# Residue swaps in a minibinder against a ModE-family regulator

Target, a putative ModE-family transcriptional regulator from Chthoniobacter (possibly a single domain): MTEPTLKVRVRIMNDEQIAFGPGKAQLLESLLATGSLNRTASLMKMSYVKALSLARTMNEQFAQPLVELARGGKQGGGTHVTELGRKVLAEYQAMADATEKAARPSWLRLRKLLRA

Starting minibinder, 63 residues: MENKSGLSREELFEIILEELMKNPDMPAEEFGKIMIEELGISEEELDSILFSIMKEVSPDDKD

Structure prediction before any mutation:
Amino acid sequence: MTEPTLKVRVRIMNDEQIAFGPGKAQLLESLLATGSLNRTASLMKMSYVKALSLARTMNEQFAQPLVELARGGKQGGGTHVTELGRKVLAEYQAMADATEKAARPSWLRLRKLLRA
Amino acid sequence: MENKSGLSREELFEIILEELMKNPDMPAEEFGKIMIEELGISEEELDSILFSIMKEVSPDDKD
């Protein structure tokens, strides 16, 4: 049995398309940790089609790619987050944190109304 | 690690793309195990080919 929590999801929309959001942020975080798109997709329990589609959307929606092949010296390369990808992720995380903090007073009042 | 099937990168691209499009919702862990076993490639080679396939998939609007 767990206590109720607040989860805030921020999405940057460009027309009908999500340019960036929680799923894309999580994908970048996992790529930073693993260096591998296939391992990232496995860890996030999604299909490769979904993971590739998320990566493609990010690369199309920003001025430069957010993910690209690493320069592999020996056995080919992995997948890495570009400098722009790191900056976008950092700004997104800051924005999401600020949004959640701004919502906290109302959340605390609402939490008192949830069943005990 | 060299692939054990003797296929070129271009041949691997076509096979993996075809199988991916036949099974677009298959979990990545399952698909990856099958491709590695059947084609005799490393996880690193699979990752490189999957990234190259990225331009063949549709952008995803859902997050």

At the modelled site, binder Leu20, Ala28, Phe31 and Leu50 gather around target Tyr48. On the binder's third helix, Asp47 hydrogen-bonds to target Leu37, Asn38 and Thr79, and Phe51 covers target Val67 to Leu69. The binder's C-terminal tail runs past target Lys50, Ser53 and Arg56.

All structures and outcomes here come from computation, not experiment. Each step starts from the best design so far, the incumbent, and is compared with it.

## Step 1: Glu44Val

Following Glu44Val, predicted binding is essentially unaltered, and the incumbent stays. Glu44, on helix 3, only grazes target Gln75 and Gly77. Valine rests against Gly77 and binder Leu50 reaches target Leu52, but binder Asp47 loses its hydrogen bond to the backbone of target Thr79.

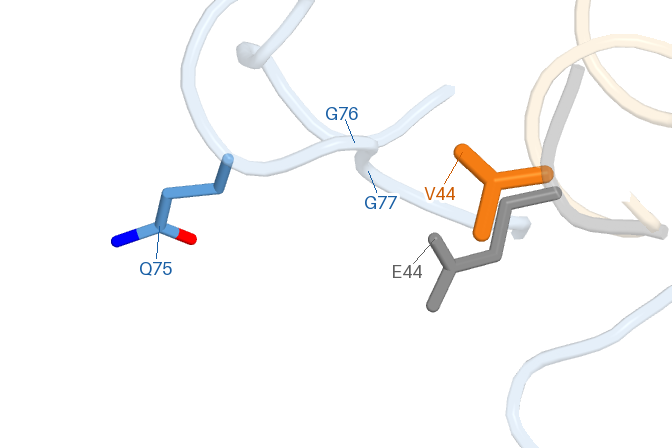
Glu44Val beside target Gln75, Gly76 and Gly77, with the old side chain gray, the new one orange and target residues blue. The close-ups each come from a single predicted structure, whose polar contacts are dashed; the text follows the consensus of the predictions, so the two can differ.

## Step 2: Asp47Glu and Lys62Ser

The modelled interaction of the Asp47Glu/Lys62Ser variant gains strength, and both swaps are kept. The longer glutamate retains aspartate's hydrogen bonds and adds one to target Ser36. In the tail, Lys62 made little contact, whereas Ser62 hydrogen-bonds to target Lys50 and, through its backbone, target Lys24. Removing a positive charge near two lysines may help, but either swap could account for the gain.

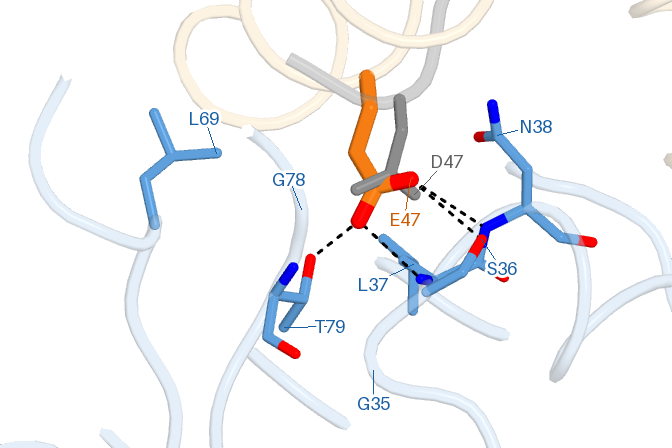
Asp47Glu among target Ser36, Leu37, Asn38 and Thr79.

## Step 3: Glu30Lys and Asp60Leu

Relative to the incumbent, Glu30Lys with Asp60Leu is predicted to bind worse and is dropped. Position 30 has no stable target contact in either form. Asp60 formed a salt bridge with target Lys50; Leu60 loses its hold on the target, and binder Lys55 and Val57 lose their backbone hydrogen bonds to target Arg56. The tail appears to loosen, though neither swap can be blamed individually.

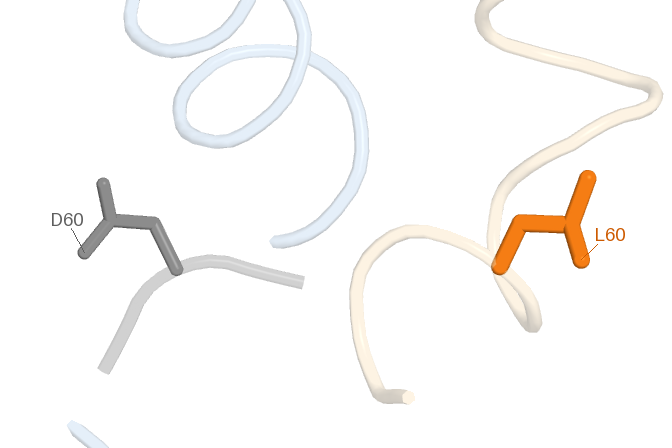
Asp60Leu, with the old binder overlaid on the new pose and no target residue near enough to draw.

## Step 4: Pro59Ile

The binder bearing Pro59Ile is expected to stick less well than the incumbent, which stays. Proline lay against target Arg56, while isoleucine meets target Val49 and Leu52. Binder Val57 loses contact with that leucine, and binder Ser58 loses its backbone hydrogen bond to target Ser53. In this sequence context, the swap seems to displace the tail.

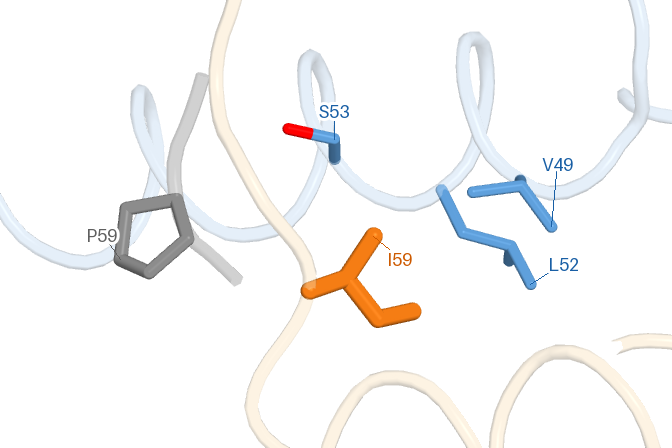
Pro59Ile near target Val49, Leu52 and Ser53, with the old binder overlaid on the new pose.

## Step 5: Pro24Gly and Asp63Ile

Following Pro24Gly and Asp63Ile, predicted binding is sharply reduced, and both are discarded. In the incumbent, the Pro24 backbone hydrogen-bonds to target Ser47, and Asp63 forms salt bridges with target Arg9 and Arg11. The variant cannot be placed reliably. A more flexible loop, the loss of charge pairing, or both could be responsible.

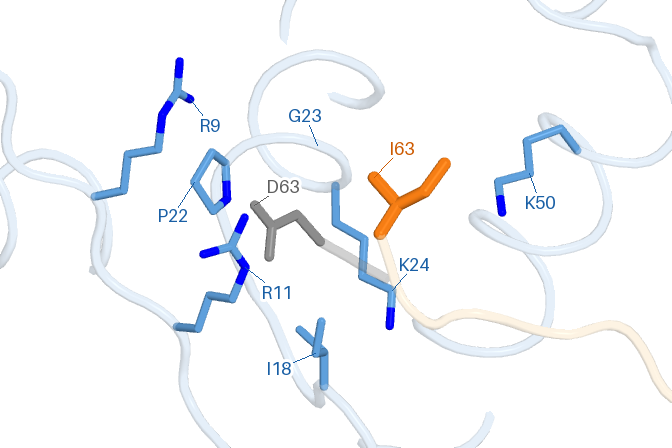
Asp63Ile with target Arg9, Arg11, Pro22 and Lys24.

## Step 6: Phe51Ser

The modelled interaction of the Phe51Ser variant loses much of its strength, so phenylalanine stays. Its ring sits against target Leu37, Val67, Glu68, Leu69 and Thr79. With serine, no dependable binding mode emerges, which suggests that a small polar side chain cannot cover this largely nonpolar patch.

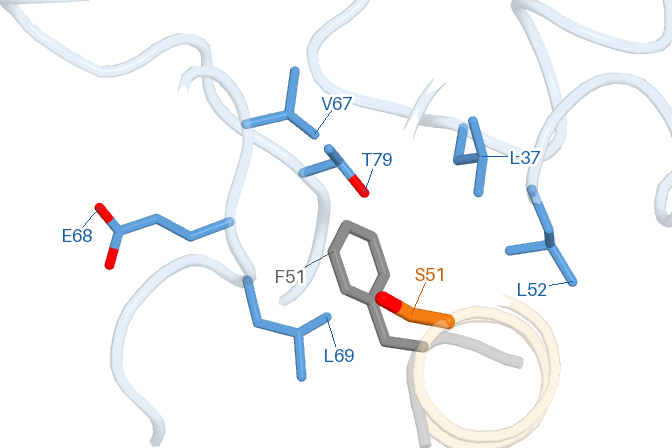
Phe51Ser, overlaid on the earlier pose, near target Leu37, Val67, Leu69 and Thr79.

## Step 7: Ser58Pro

Relative to the incumbent, Ser58Pro is predicted to bind better and is carried forward. Both residues make a backbone hydrogen bond to target Ser53, and no new contact explains the gain. Proline may hold the start of the tail in a suitable shape by restricting its backbone.

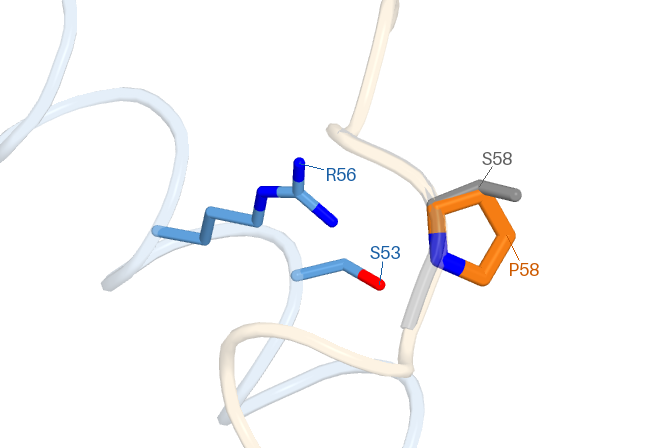
Ser58Pro beside target Ser53 and Arg56.

## Step 8: Leu20Lys and Leu50Phe

The binder bearing Leu20Lys and Leu50Phe is expected to stick far worse and is rejected. Leu20 touched target Val49, and Leu50 lay against target Tyr48 and Leu52. The variant's placement is uncertain. Lysine brings charge to a hydrophobic surface and phenylalanine may crowd it, but their effects are not separated.

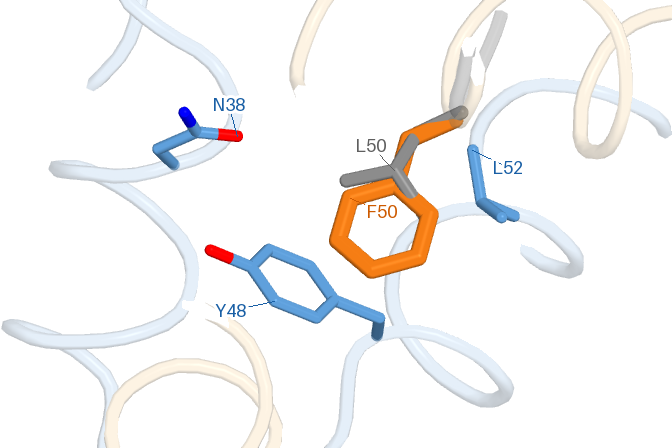
Leu50Phe, overlaid on the earlier pose, near target Asn38, Tyr48 and Leu52.

## Step 9: Glu47Asp, Pro58Glu, Asp60Gln and Ser62Asn

Following these four swaps, computed binding is greatly reduced, and none is kept. Asp47 lacks glutamate's hydrogen bonds to target Ser36 and Thr79. Gln60 gives up the salt bridge to target Lys50, and Asn62 loses a hydrogen bond to the same lysine. Glu58 still bonds to target Ser53 through its backbone but lacks proline's rigidity. Several losses may add up here.

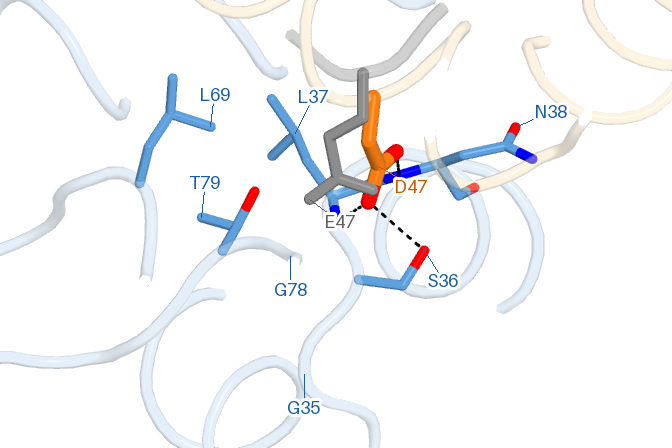
Glu47Asp among target Ser36, Leu37, Asn38 and Thr79.

## Step 10: Pro58Leu

The predicted interaction of the Pro58Leu variant is far weaker than the incumbent's, and proline stays. Pro58 makes a backbone hydrogen bond to target Ser53; with leucine, the complex has no trustworthy arrangement. Since serine and glutamate also make that bond, proline's advantage probably lies in shaping the tail.

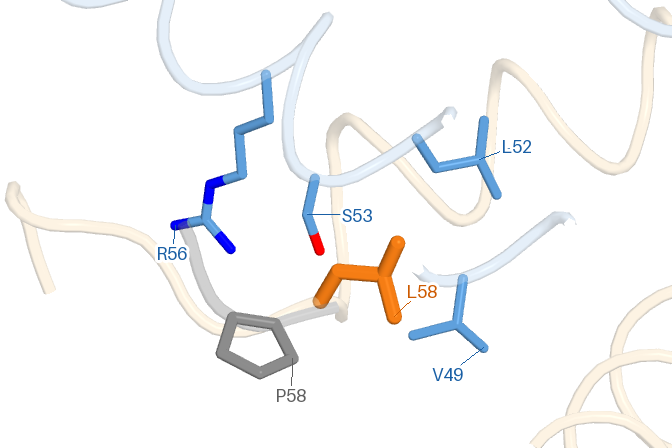
Pro58Leu, overlaid on the earlier pose, near target Val49, Leu52, Ser53 and Arg56.

## Step 11: Asp60Leu

Relative to the incumbent, Asp60Leu is predicted to bind about the same and is not adopted. The salt bridge to target Lys50 disappears, but leucine rests on target Ser53 and bonds to it through its backbone. Binder Asp63 also gains backbone hydrogen bonds to target Gly21 and Lys24, which may compensate. The loss in step 3 may therefore reflect Glu30Lys or the absence of Pro58.

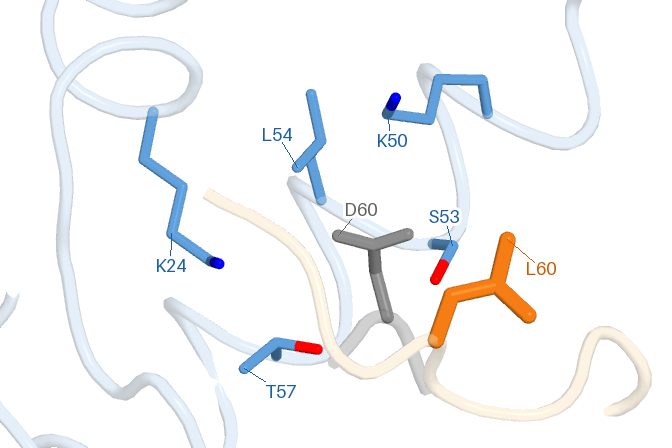
Asp60Leu near target Lys50, Ser53, Leu54 and Thr57.

## Step 12: Met35Lys

The binder bearing Met35Lys is expected to stick better and becomes the incumbent. Neither residue at this helix 2 position makes lasting contact with the target, although binder Leu20 now meets target Tyr48. The effect is presumably indirect, and its cause is unclear.

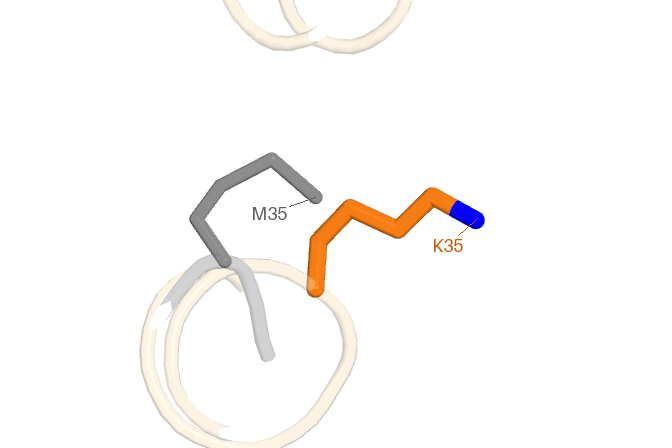
Met35Lys, with no target residue near enough to draw.

## Step 13: Leu17Phe and Leu20Met

Following Leu17Phe and Leu20Met, predicted binding is enhanced, and both helix 1 swaps are retained. Position 17 has no stable target contact before or after, and Met20 lies against target Tyr48 as leucine did. Flexible methionine may fit the ring better, or phenylalanine may adjust the binder's own packing; the contacts do not settle it.

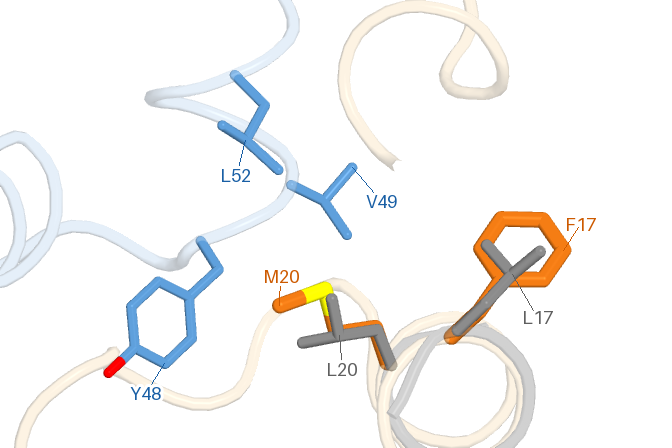
Leu20Met and Leu17Phe with target Tyr48, Val49 and Leu52.

## Step 14: Pro59Ile

The modelled interaction of the Pro59Ile variant roughly keeps the strength of the incumbent, which stays. Proline only skims the target here, while isoleucine settles against target Gln17, Arg56 and Thr57 without evident benefit. The penalty of step 4 is gone, perhaps because the neighboring Pro58 now steadies the tail.

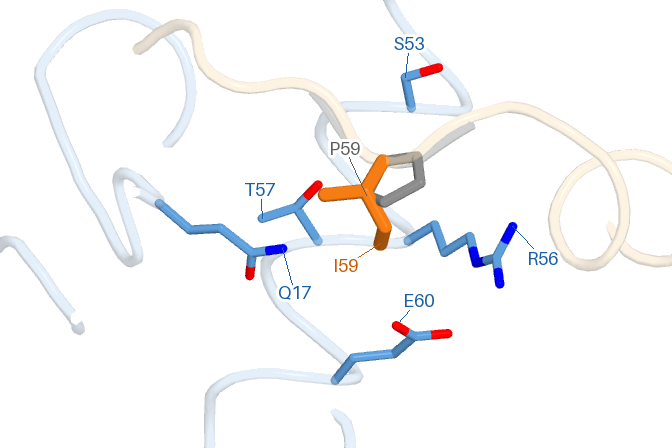
Pro59Ile near target Gln17, Arg56 and Thr57.

## Step 15: Glu45Leu, Ser52Glu, Pro59Ile and Asp60Leu

Relative to the incumbent, this combination is predicted to bind better, and all four swaps are kept. Binder positions 45 and 52, on helix 3, make no lasting target contact in either design. Ile59 lies against target Arg56 and Thr57, which proline only brushed. Leu60 loses the salt bridge but still touches target Lys50 and Ser53, with a backbone hydrogen bond to the latter. Binder Met20 also reaches target Leu52.

Each tail swap was about neutral on its own in steps 11 and 14. The gain could come from their pairing, from the helix swaps, or from both.

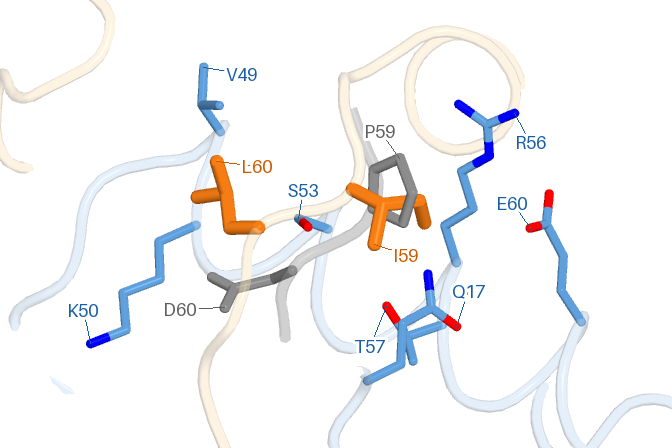
Asp60Leu and Pro59Ile along target Lys50, Ser53, Arg56 and Thr57.

## Step 16: Leu46Thr, Glu56Asp, Asp61Tyr and Asp63Trp

The binder bearing these four swaps is expected to stick far worse and is discarded. Trp63 touches target Lys50 but forfeits the salt bridges to target Arg9 and Arg11. Thr46 hardly reaches target Asn38, where leucine had rested. Tyr61 makes fuller contact with target Gln17, and binder position 56 remains marginal. Lost charge pairing is a plausible cause, as in step 5, but is not isolated.

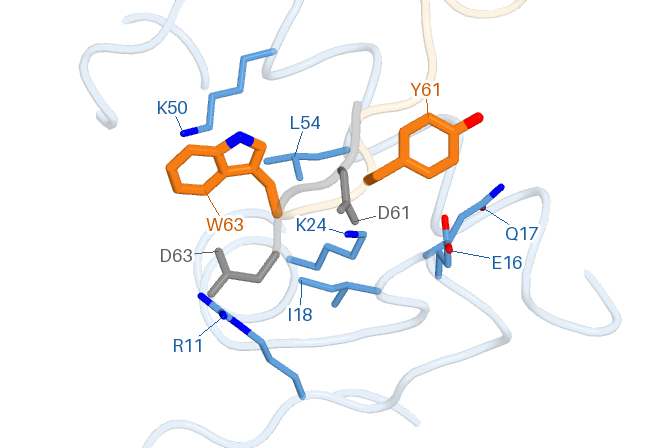
Asp63Trp and Asp61Tyr near target Arg11, Gln17, Lys24 and Lys50.

## The resulting design

The step 15 design is the best overall and is predicted to bind far better than the start. It carries Leu17Phe, Leu20Met, Met35Lys, Glu45Leu, Asp47Glu, Ser52Glu, Ser58Pro, Pro59Ile, Asp60Leu and Lys62Ser.

Final sequence: MENKSGLSREELFEIIFEEMMKNPDMPAEEFGKIKIEELGISEELLESILFEIMKEVPILDSD

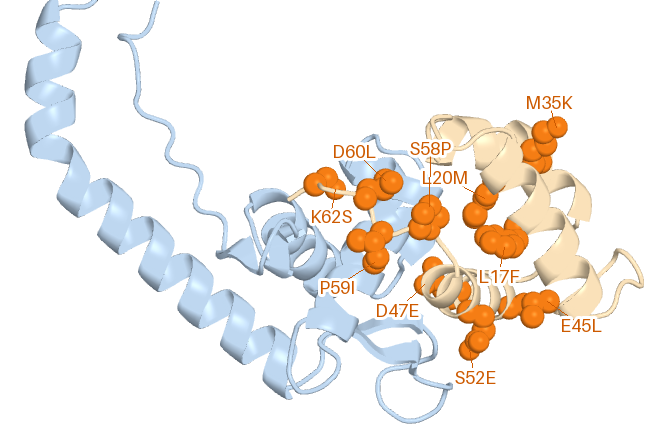
The final complex, with the target pale blue, the binder pale orange and side chains that differ from the start as orange spheres.

## What the target wants from a binder

The predictions favor a hydrophobic center. Binder Phe51 covers the patch at target Val67 to Leu69, while binder Met20, Phe31, Leu50 and Met54 surround target Tyr48 and Leu52. Acidic residues flank this center: binder Glu47 reaches target Ser36 and Thr79, and binder Asp63 pairs with target Arg9 and Arg11, although neither position is varied alone.

In the binder's tail, proline at 58 has the clearest support. With it present, nonpolar residues at 59 and 60 are tolerated, and the salt bridge to target Lys50 is dispensable. Lysine is favored over methionine at binder position 35 despite having no stable target contact.

The predictions argue most directly against serine at binder position 51 and leucine at 58. On the weaker evidence of combined swaps, they also disfavor lysine at 20 together with a bulkier residue at 50, and large hydrophobic replacements for Asp63.